The surface this nanobody covers on a DUF4224 domain-containing protein from Variovorax is mostly helical, a mix of leucine, valine and alanine with charged and polar side chains. All structures and binding changes here come from computation rather than measurement.

Target sequence: MPMTLLNRLCCAQLPLKIDDQSDIEKCDVLRAAQLIEADLPPVLHQRGRTVYSGQATVMRVTAKGQFAAKQHR

Starting nanobody: QVQLVESGGGMVQPGGSLRLSCAASGFTLRNALNSWVRRAPGKGPEWVSTIFGRSGEKNYADSVKGRFTISRDNAKNTLYLQMNSLKPEDTALYYCAAIDFSDDALHWGQGTQVTVSS

Co-folded model of the target and the binder:
């Protein structure tokens, strides 16, 4: 079973650089929900498209993030 | 397969109210992190509110606290945003977004327009 990004971040050595555009977008959502602390690259979006101009750096997973990662499915 | 469909937007005067809906199909909102995100004209995305999967814990951006209420009807698989005391600065295209914990997929709706103006 593939691990979620949030579960991967809980197990990772932090800080961690994230290059994949899809994963960076998830980091943006997770940071906004206060599940992680991360530095995001500038967003370039025109005509409804979101493109990140570099890497995200995830600094830590918050207590809320750790709890969310362990929720039973 | 997977869809998020927003509705309930419209034009309203300052101080008015609207209720947005986001109907999900192809996955279960209870097993996802569910958020409302908005984009004002010429601005980047702004997070509004999140309701967490099974726990149902809710968080709000400071700019909307006390005025907006996020909720979820698990039986209808639908996310809601009740918006009260609307201000011109709330004018934006409102999207629902979900990270499905079962496959780690992020899904977006197409958005519903909210315009607050005299």
């Amino acid at each position: 079973m593939p691990m979620t990004l949030l579960n991967r971040l809980c197990c990772a050595q932090l800080p961690l650089k994230i290059d994949d555009q899809s994963d960076i977008e998830k980091c943006d959502v997770l940071r906004a929900a206060q599940l992680i602390e991360a530095d995001l690259p500038p967003v370039l979006h025109q005509r409804g498209r979101t493109v990140y101009s570099g890497q995200a750096t995830v600094m830590r997973v918050t207590a809320k993030g750790q709890f969310a990662a362990k929720q039973h499915r | 397969q997977v869809q998020l469909v927003e509705s309930g937007g419209g034009m309203v005067q300052p101080g008015g109210s609207l209720r947005l809906s986001c109907a999900a199909s192809g996955f279960t909102l209870r097993n996802a992190l569910n958020s409302w995100v908005r984009r004002a004209p010429g601005k980047g995305p702004e997070w509004v509110s999140t309701i967490f999967g099974r726990s149902g814990e809710k968080n709000y951006a400071d700019s909307v606290k006390g005025r907006f209420t996020i909720s979820r009807d698990n039986a209808k698989n639908t996310l809601y945003l009740q918006m009260n005391s609307l201000k011109p600065e709330d004018t934006a295209l409102y999207y629902c977004a979900a990270i499905d914990f079962s496959d780690d997929a992020l899904h977006w709706g197409q958005g519903t327009q909210v315009t607050v103006s005299s």

Numbering is sequential along each chain, with no antibody scheme. Every substitution is in the binder, and each variant is built on the best design so far, the baseline.

Is the variant with Ser102→Asp and Asp104→Ile predicted to bind more tightly than the baseline? In CDR3, Ser102 has no steady contact, while Asp104 touches target Thr4, hydrogen-bonds to the backbone of target Leu5 and forms a salt bridge with target Lys26.

No, less tightly, by prediction. No reliable binding pose emerges, plausibly because isoleucine cannot replace the aspartate's polar bonds, though either substitution could contribute.

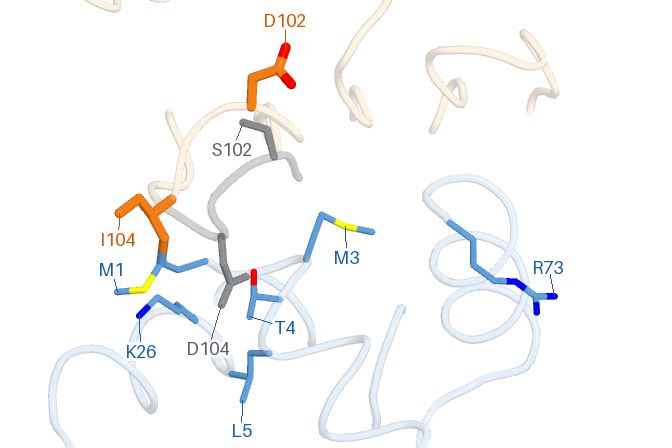
Ser102→Asp and Asp104→Ile are shown with old side chains gray, new ones orange, and target residues, including Thr4, Leu5 and Lys26, blue. In every panel, a dashed line is a polar contact in that particular model; some don't hold up in repeat predictions, and the text doesn't count them.

Is Thr50→Ser with Asn59→Arg expected to help the binder stick? In CDR2, Thr50 rests against target Ala33, and Asn59 hydrogen-bonds to target Lys64.

No, predicted binding worsens, and the binder's placement is uncertain. Serine gives up a methyl group, while arginine may repel the lysine.

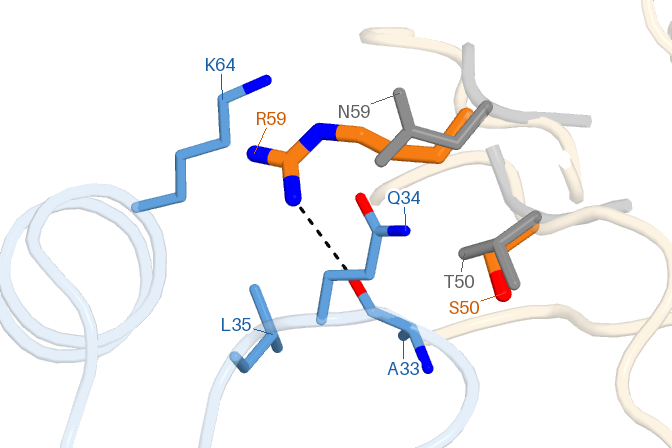
Thr50→Ser and Asn59→Arg appear with target Ala33, Gln34 and Lys64.

Is Asn59→Arg alone, replacing that partner of target Lys64, a gain, a loss or a wash?

A predicted loss. Arginine is enough to unsettle the modelled complex, perhaps through its length or positive charge.

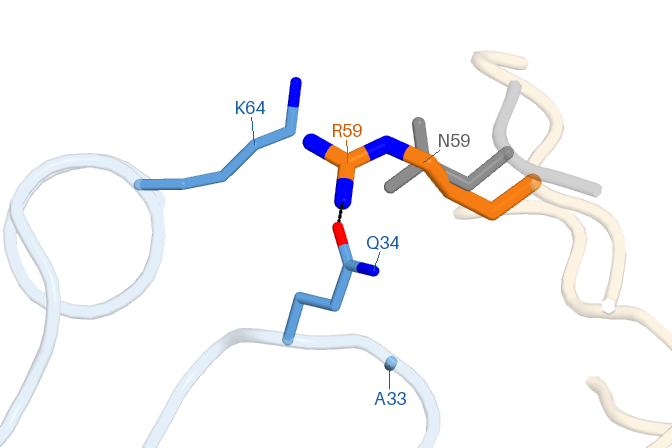
Asn59→Arg appears with target Ala33, Gln34 and Lys64.

Does Asn59→Tyr with Phe101→Asp tighten modelled binding? Asn59 bonds to target Lys64, and Phe101 in CDR3 grazes target Thr4.

No, the computed binding is weaker, with no dependable pose. Position 59 may tolerate bulk poorly, but the ring lost at 101 could also matter.

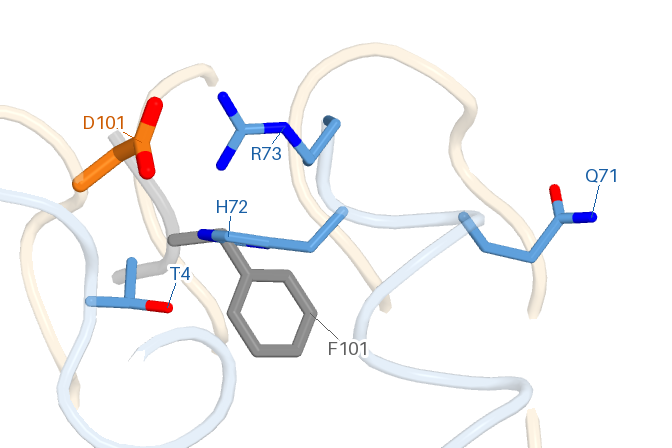
Phe101→Asp appears with target Thr4, Gln71 and His72.

Does Ser35→Tyr with Leu106→Arg improve the computed grip? Ser35 in CDR1 brushes target Val29, while Leu106 in CDR3 lies against target Glu25, Lys26 and Val29.

No, the predicted grip worsens. The new contacts are unresolved, but both larger side chains may crowd the area around target Val29.

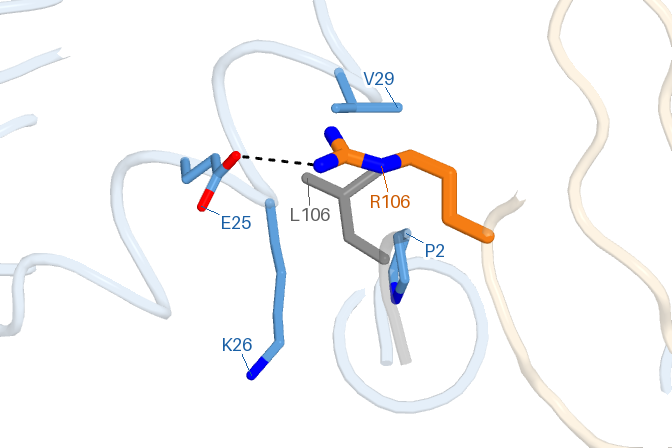
Leu106→Arg appears with target Glu25, Lys26 and Val29.

Gain, loss or wash for Ser55→Thr with Asp104→Thr? Ser55 in CDR2 just reaches target Gln71, and Asp104 bonds to target Leu5 and Lys26.

A computed loss, without a convincing pose. Threonine can hydrogen-bond but cannot form a salt bridge, so the missing charge is a suspect, although neither substitution is isolated.

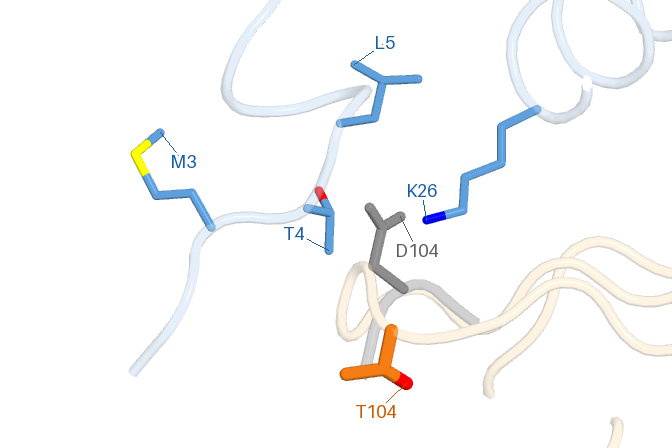
Asp104→Thr is laid onto the earlier design's pose beside target Thr4, Leu5 and Lys26.

Does Leu106→Tyr, at the contact with target Glu25, Lys26 and Val29, give tighter modelled binding?

No, binding is predicted to weaken. The complex is poorly defined, possibly because a long, rigid ring does not fit where leucine does.

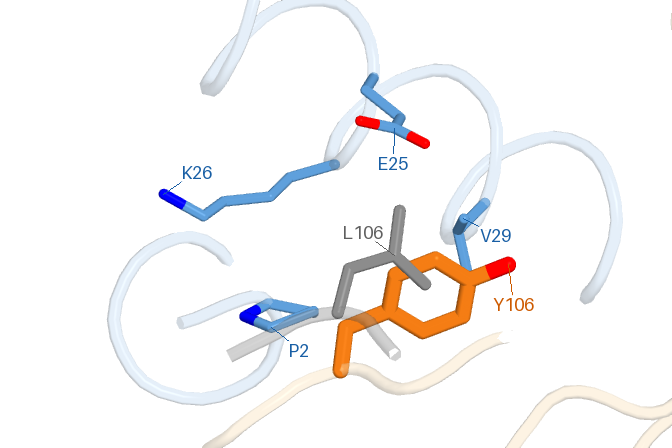
Leu106→Tyr appears with target Glu25, Lys26 and Val29.

Is Ser35→Asp, where serine lightly touches target Val29, predicted to make the binder stick better?

No, it worsens modelled binding and leaves no trustworthy pose. Burying a charge beside a nonpolar valine is probably costly.

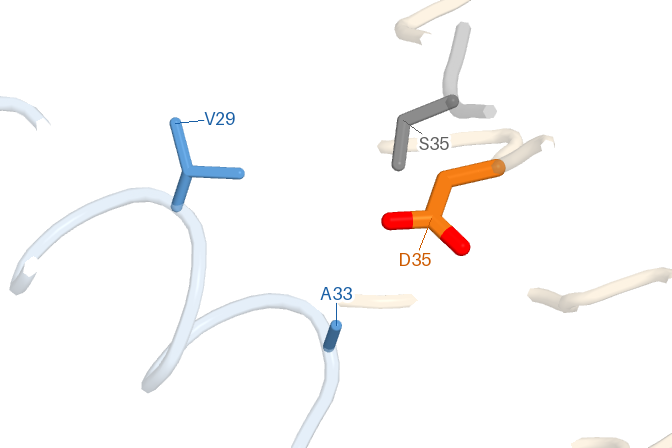
Ser35→Asp appears with target Val29 and Ala33.

Is Leu33→Phe, where CDR1 leans on target Leu35, a gain, a loss or a wash?

A predicted loss, with the binder's position left in doubt. Both side chains are hydrophobic, which suggests that size and shape matter here.

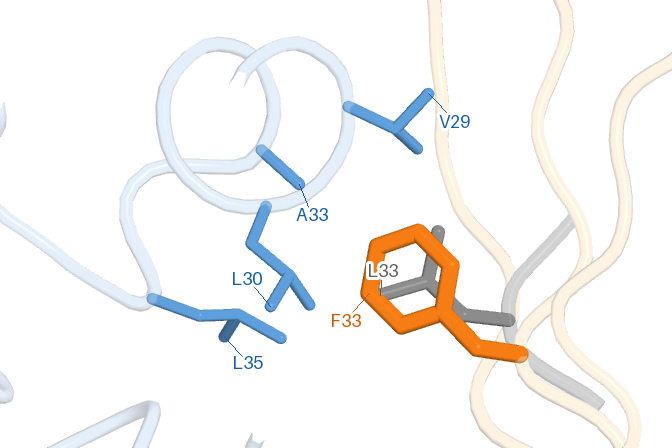
Leu33→Phe appears with target Val29, Leu30, Ala33 and Leu35.

Is the Arg54→His variant predicted to bind more tightly? Arg54 in CDR2 lies against target His72 and hydrogen-bonds to its backbone.

No, it is expected to bind less tightly. Its contacts cannot be assigned, but histidine may be too short to reach that backbone.

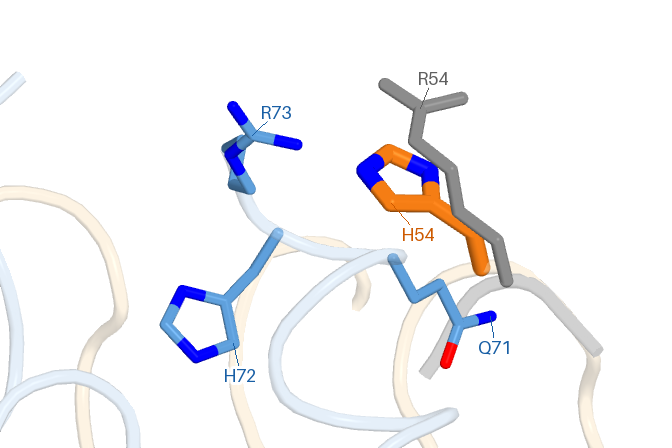
Arg54→His appears with target Gln71, His72 and Arg73.

Does Asp104→Trp with Leu106→His improve predicted binding? Both original residues touch target Lys26, the aspartate through its salt bridge and the leucine through packing.

No, computed binding gets worse, and no clear arrangement emerges. Losing the charge while fitting in two rings probably disrupts this patch.

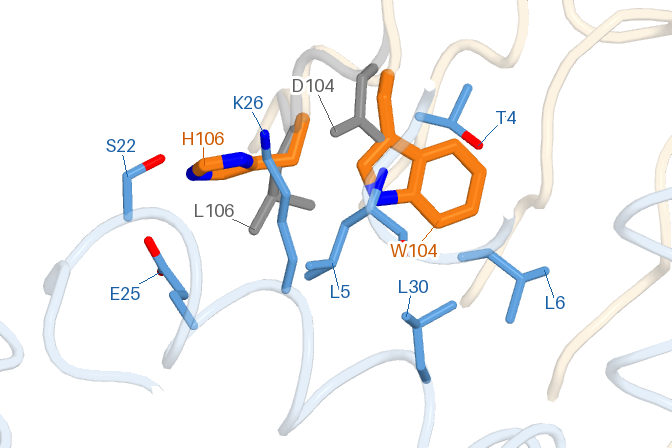
Asp104→Trp and Leu106→His are laid onto the earlier design's pose beside target Leu5, Glu25 and Lys26.

Gain, loss or wash for Ser55→Gly, where serine only skims target Gln71?

A large predicted gain, making this the new baseline. Glycine also only skims that glutamine, but its neighbours engage: Phe52 packs against target Phe67, and the backbones of Gly53 and Arg54 hydrogen-bond to target His72 and Gln71, respectively. Glycine's flexibility may let this version of CDR2 settle closer.

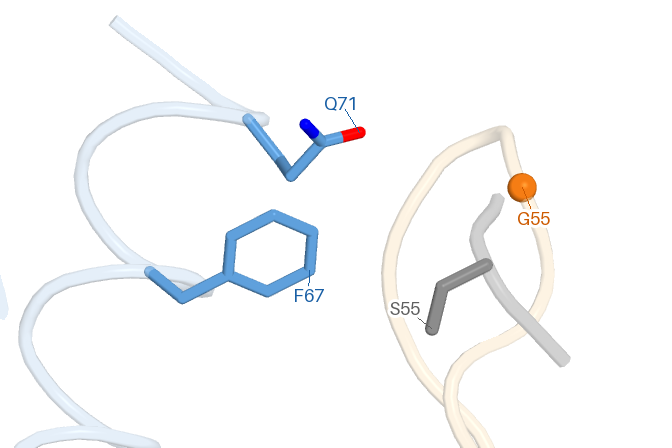
Ser55→Gly appears with target Phe67 and Gln71.

With Glu57→Ile, where CDR2 rests on target Phe67, is the nanobody expected to bind more tightly than the new baseline?

No, less tightly in the prediction, so Glu57 stays. Isoleucine keeps the contact, and binder Leu33 gains one with target Ala33. However, framework Trp47 loses target Ala33, Phe52 loses target Phe67, and Gly53 loses its bond to target His72. The branched side chain may shift the loop.

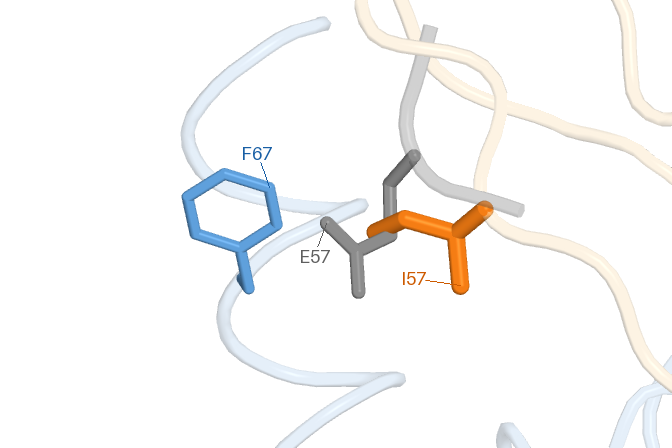
Glu57→Ile appears with target Phe67.

Is Ile99→Leu with Ser102→Ile expected to help the binder stick? In CDR3, Ile99 sits against target Lys26, Val29 and Leu30, while Ser102 grazes target Met1.

Yes, predicted binding improves, and both join Gly55 in the baseline. Leu99 keeps target Lys26 and Leu30, and Ile102 remains marginal. Binder Leu33 trades target Leu35 for target Val29, Leu30 and Ala33, while Trp47 loses target Ala33 and Phe52 loses target Phe67. Hydrophobic repacking may explain the improvement, but neither substitution can be credited alone.

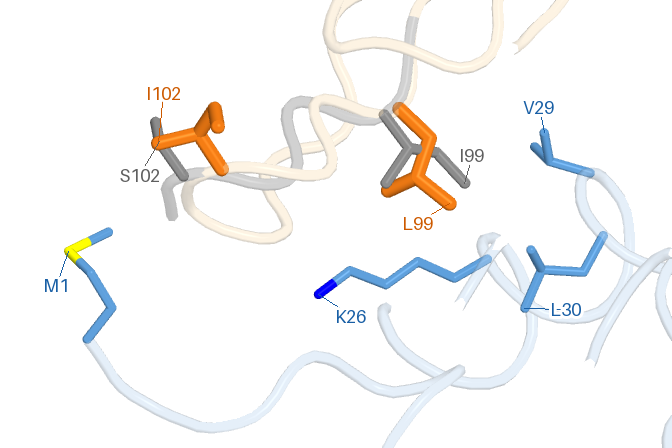
Ile99→Leu and Ser102→Ile appear with target Met1, Lys26, Val29 and Leu30.

Is Asn59→Tyr with Leu106→Arg a gain, a loss or a wash? Asn59 now hydrogen-bonds to target Lys64 and the backbone of target Ala33, and Leu106 contacts target Glu25, Lys26 and Val29.

A large predicted loss, so the baseline stands. No credible pose is found, and the larger side chains may disturb two patches at once.

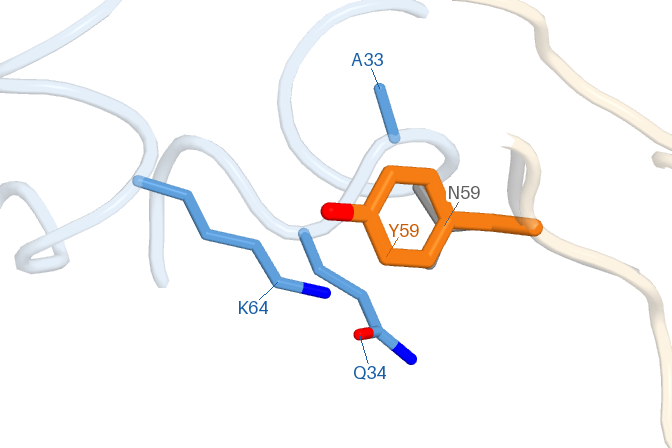
Asn59→Tyr is laid onto the earlier design's pose beside target Ala33, Gln34 and Lys64.

Does Arg30→Glu with Leu106→Gly tighten computed binding? Arg30 in CDR1 scarcely reaches target His72, while Leu106 covers target Glu25, Lys26 and Val29.

No, modelled binding is far weaker, and the pose is unresolved. Glycine removes the leucine's packing surface, a likely cost, though the charge reversal at 30 may contribute.

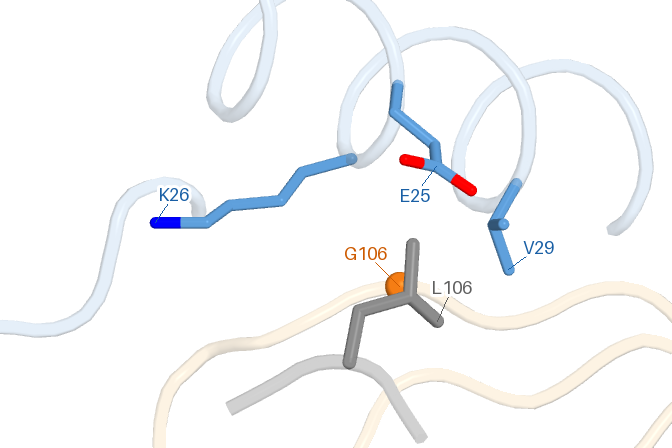
Leu106→Gly appears with target Glu25, Lys26 and Val29.

Does Phe52→Asp with Gly55→Ser improve the modelled grip? Phe52 packs against target Leu35 and Ala68, and Gly55 now has no steady contact.

Yes, predicted binding improves, and both are kept. Asp52 touches and hydrogen-bonds to target His72, while Ser55 brushes target Phe67 and Gln71. Arg54 gains packing with target Gln71 and a bond to its backbone, and Asn59 meets target Gln34. Binder Leu33, Glu57 and Leu106 lose packing with target Leu30, Lys64 and Val29, respectively. The new polar bonds may hold CDR2 without needing glycine's flexibility, though the two effects are not separated.

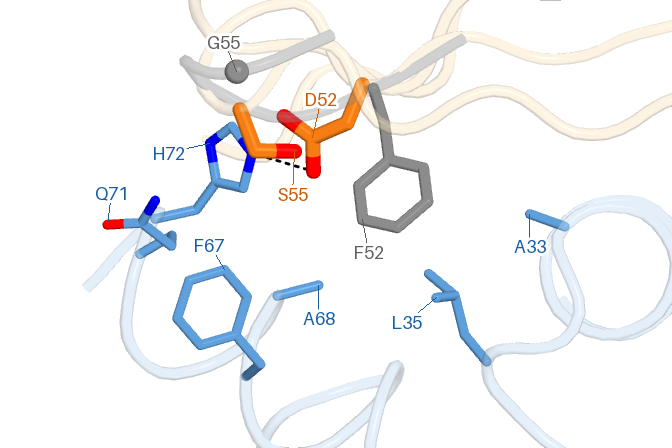
Phe52→Asp and Gly55→Ser appear with target Leu35, Phe67, Ala68, Gln71 and His72.

Which design is best overall?

The one carrying Phe52→Asp, Ile99→Leu and Ser102→Ile, with serine restored at 55. It is predicted to bind far better than the start, and its interface is modelled with confidence.

Final sequence: QVQLVESGGGMVQPGGSLRLSCAASGFTLRNALNSWVRRAPGKGPEWVSTIDGRSGEKNYADSVKGRFTISRDNAKNTLYLQMNSLKPEDTALYYCAALDFIDDALHWGQGTQVTVSS

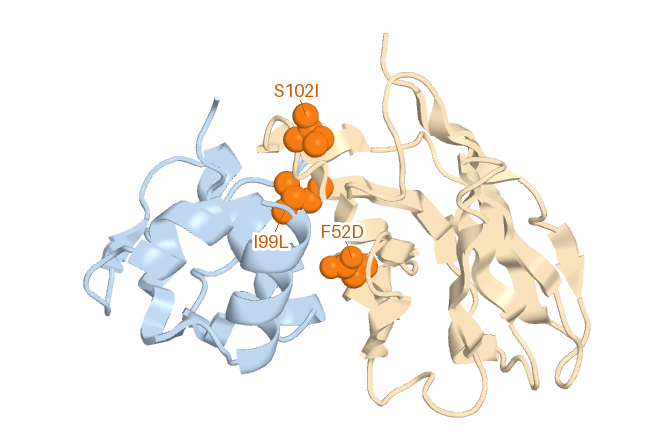
The whole final complex shows the target in pale blue, the binder in pale orange, and side chains that differ from the start as orange spheres.

What does this target want from a binder?

The predictions favor a largely nonpolar centre, with binder Leu33, Trp47, Thr50 and Leu99 covering the target helix around Val29 and Ala33. On one flank they favor aspartate at binder position 104, bonding to target Lys26 and the backbone of target Leu5, with Leu106 and Trp108 against target Glu25. On the other they favor polar partners: Asp52 for target His72, Arg54 for target Gln71, Glu57 for target Lys64, and Asn59 for the backbone of target Ala33. Glycine at binder position 55 helps alongside Phe52, while serine serves alongside Asp52.

In the binder, single substitutions argue against phenylalanine at 33, aspartate at 35, histidine at 54, isoleucine at 57, arginine at 59 and tyrosine at 106. Every variant replacing Asn59, Asp104 or Leu106 is predicted to bind worse, although Asp104 is only ever changed together with another residue.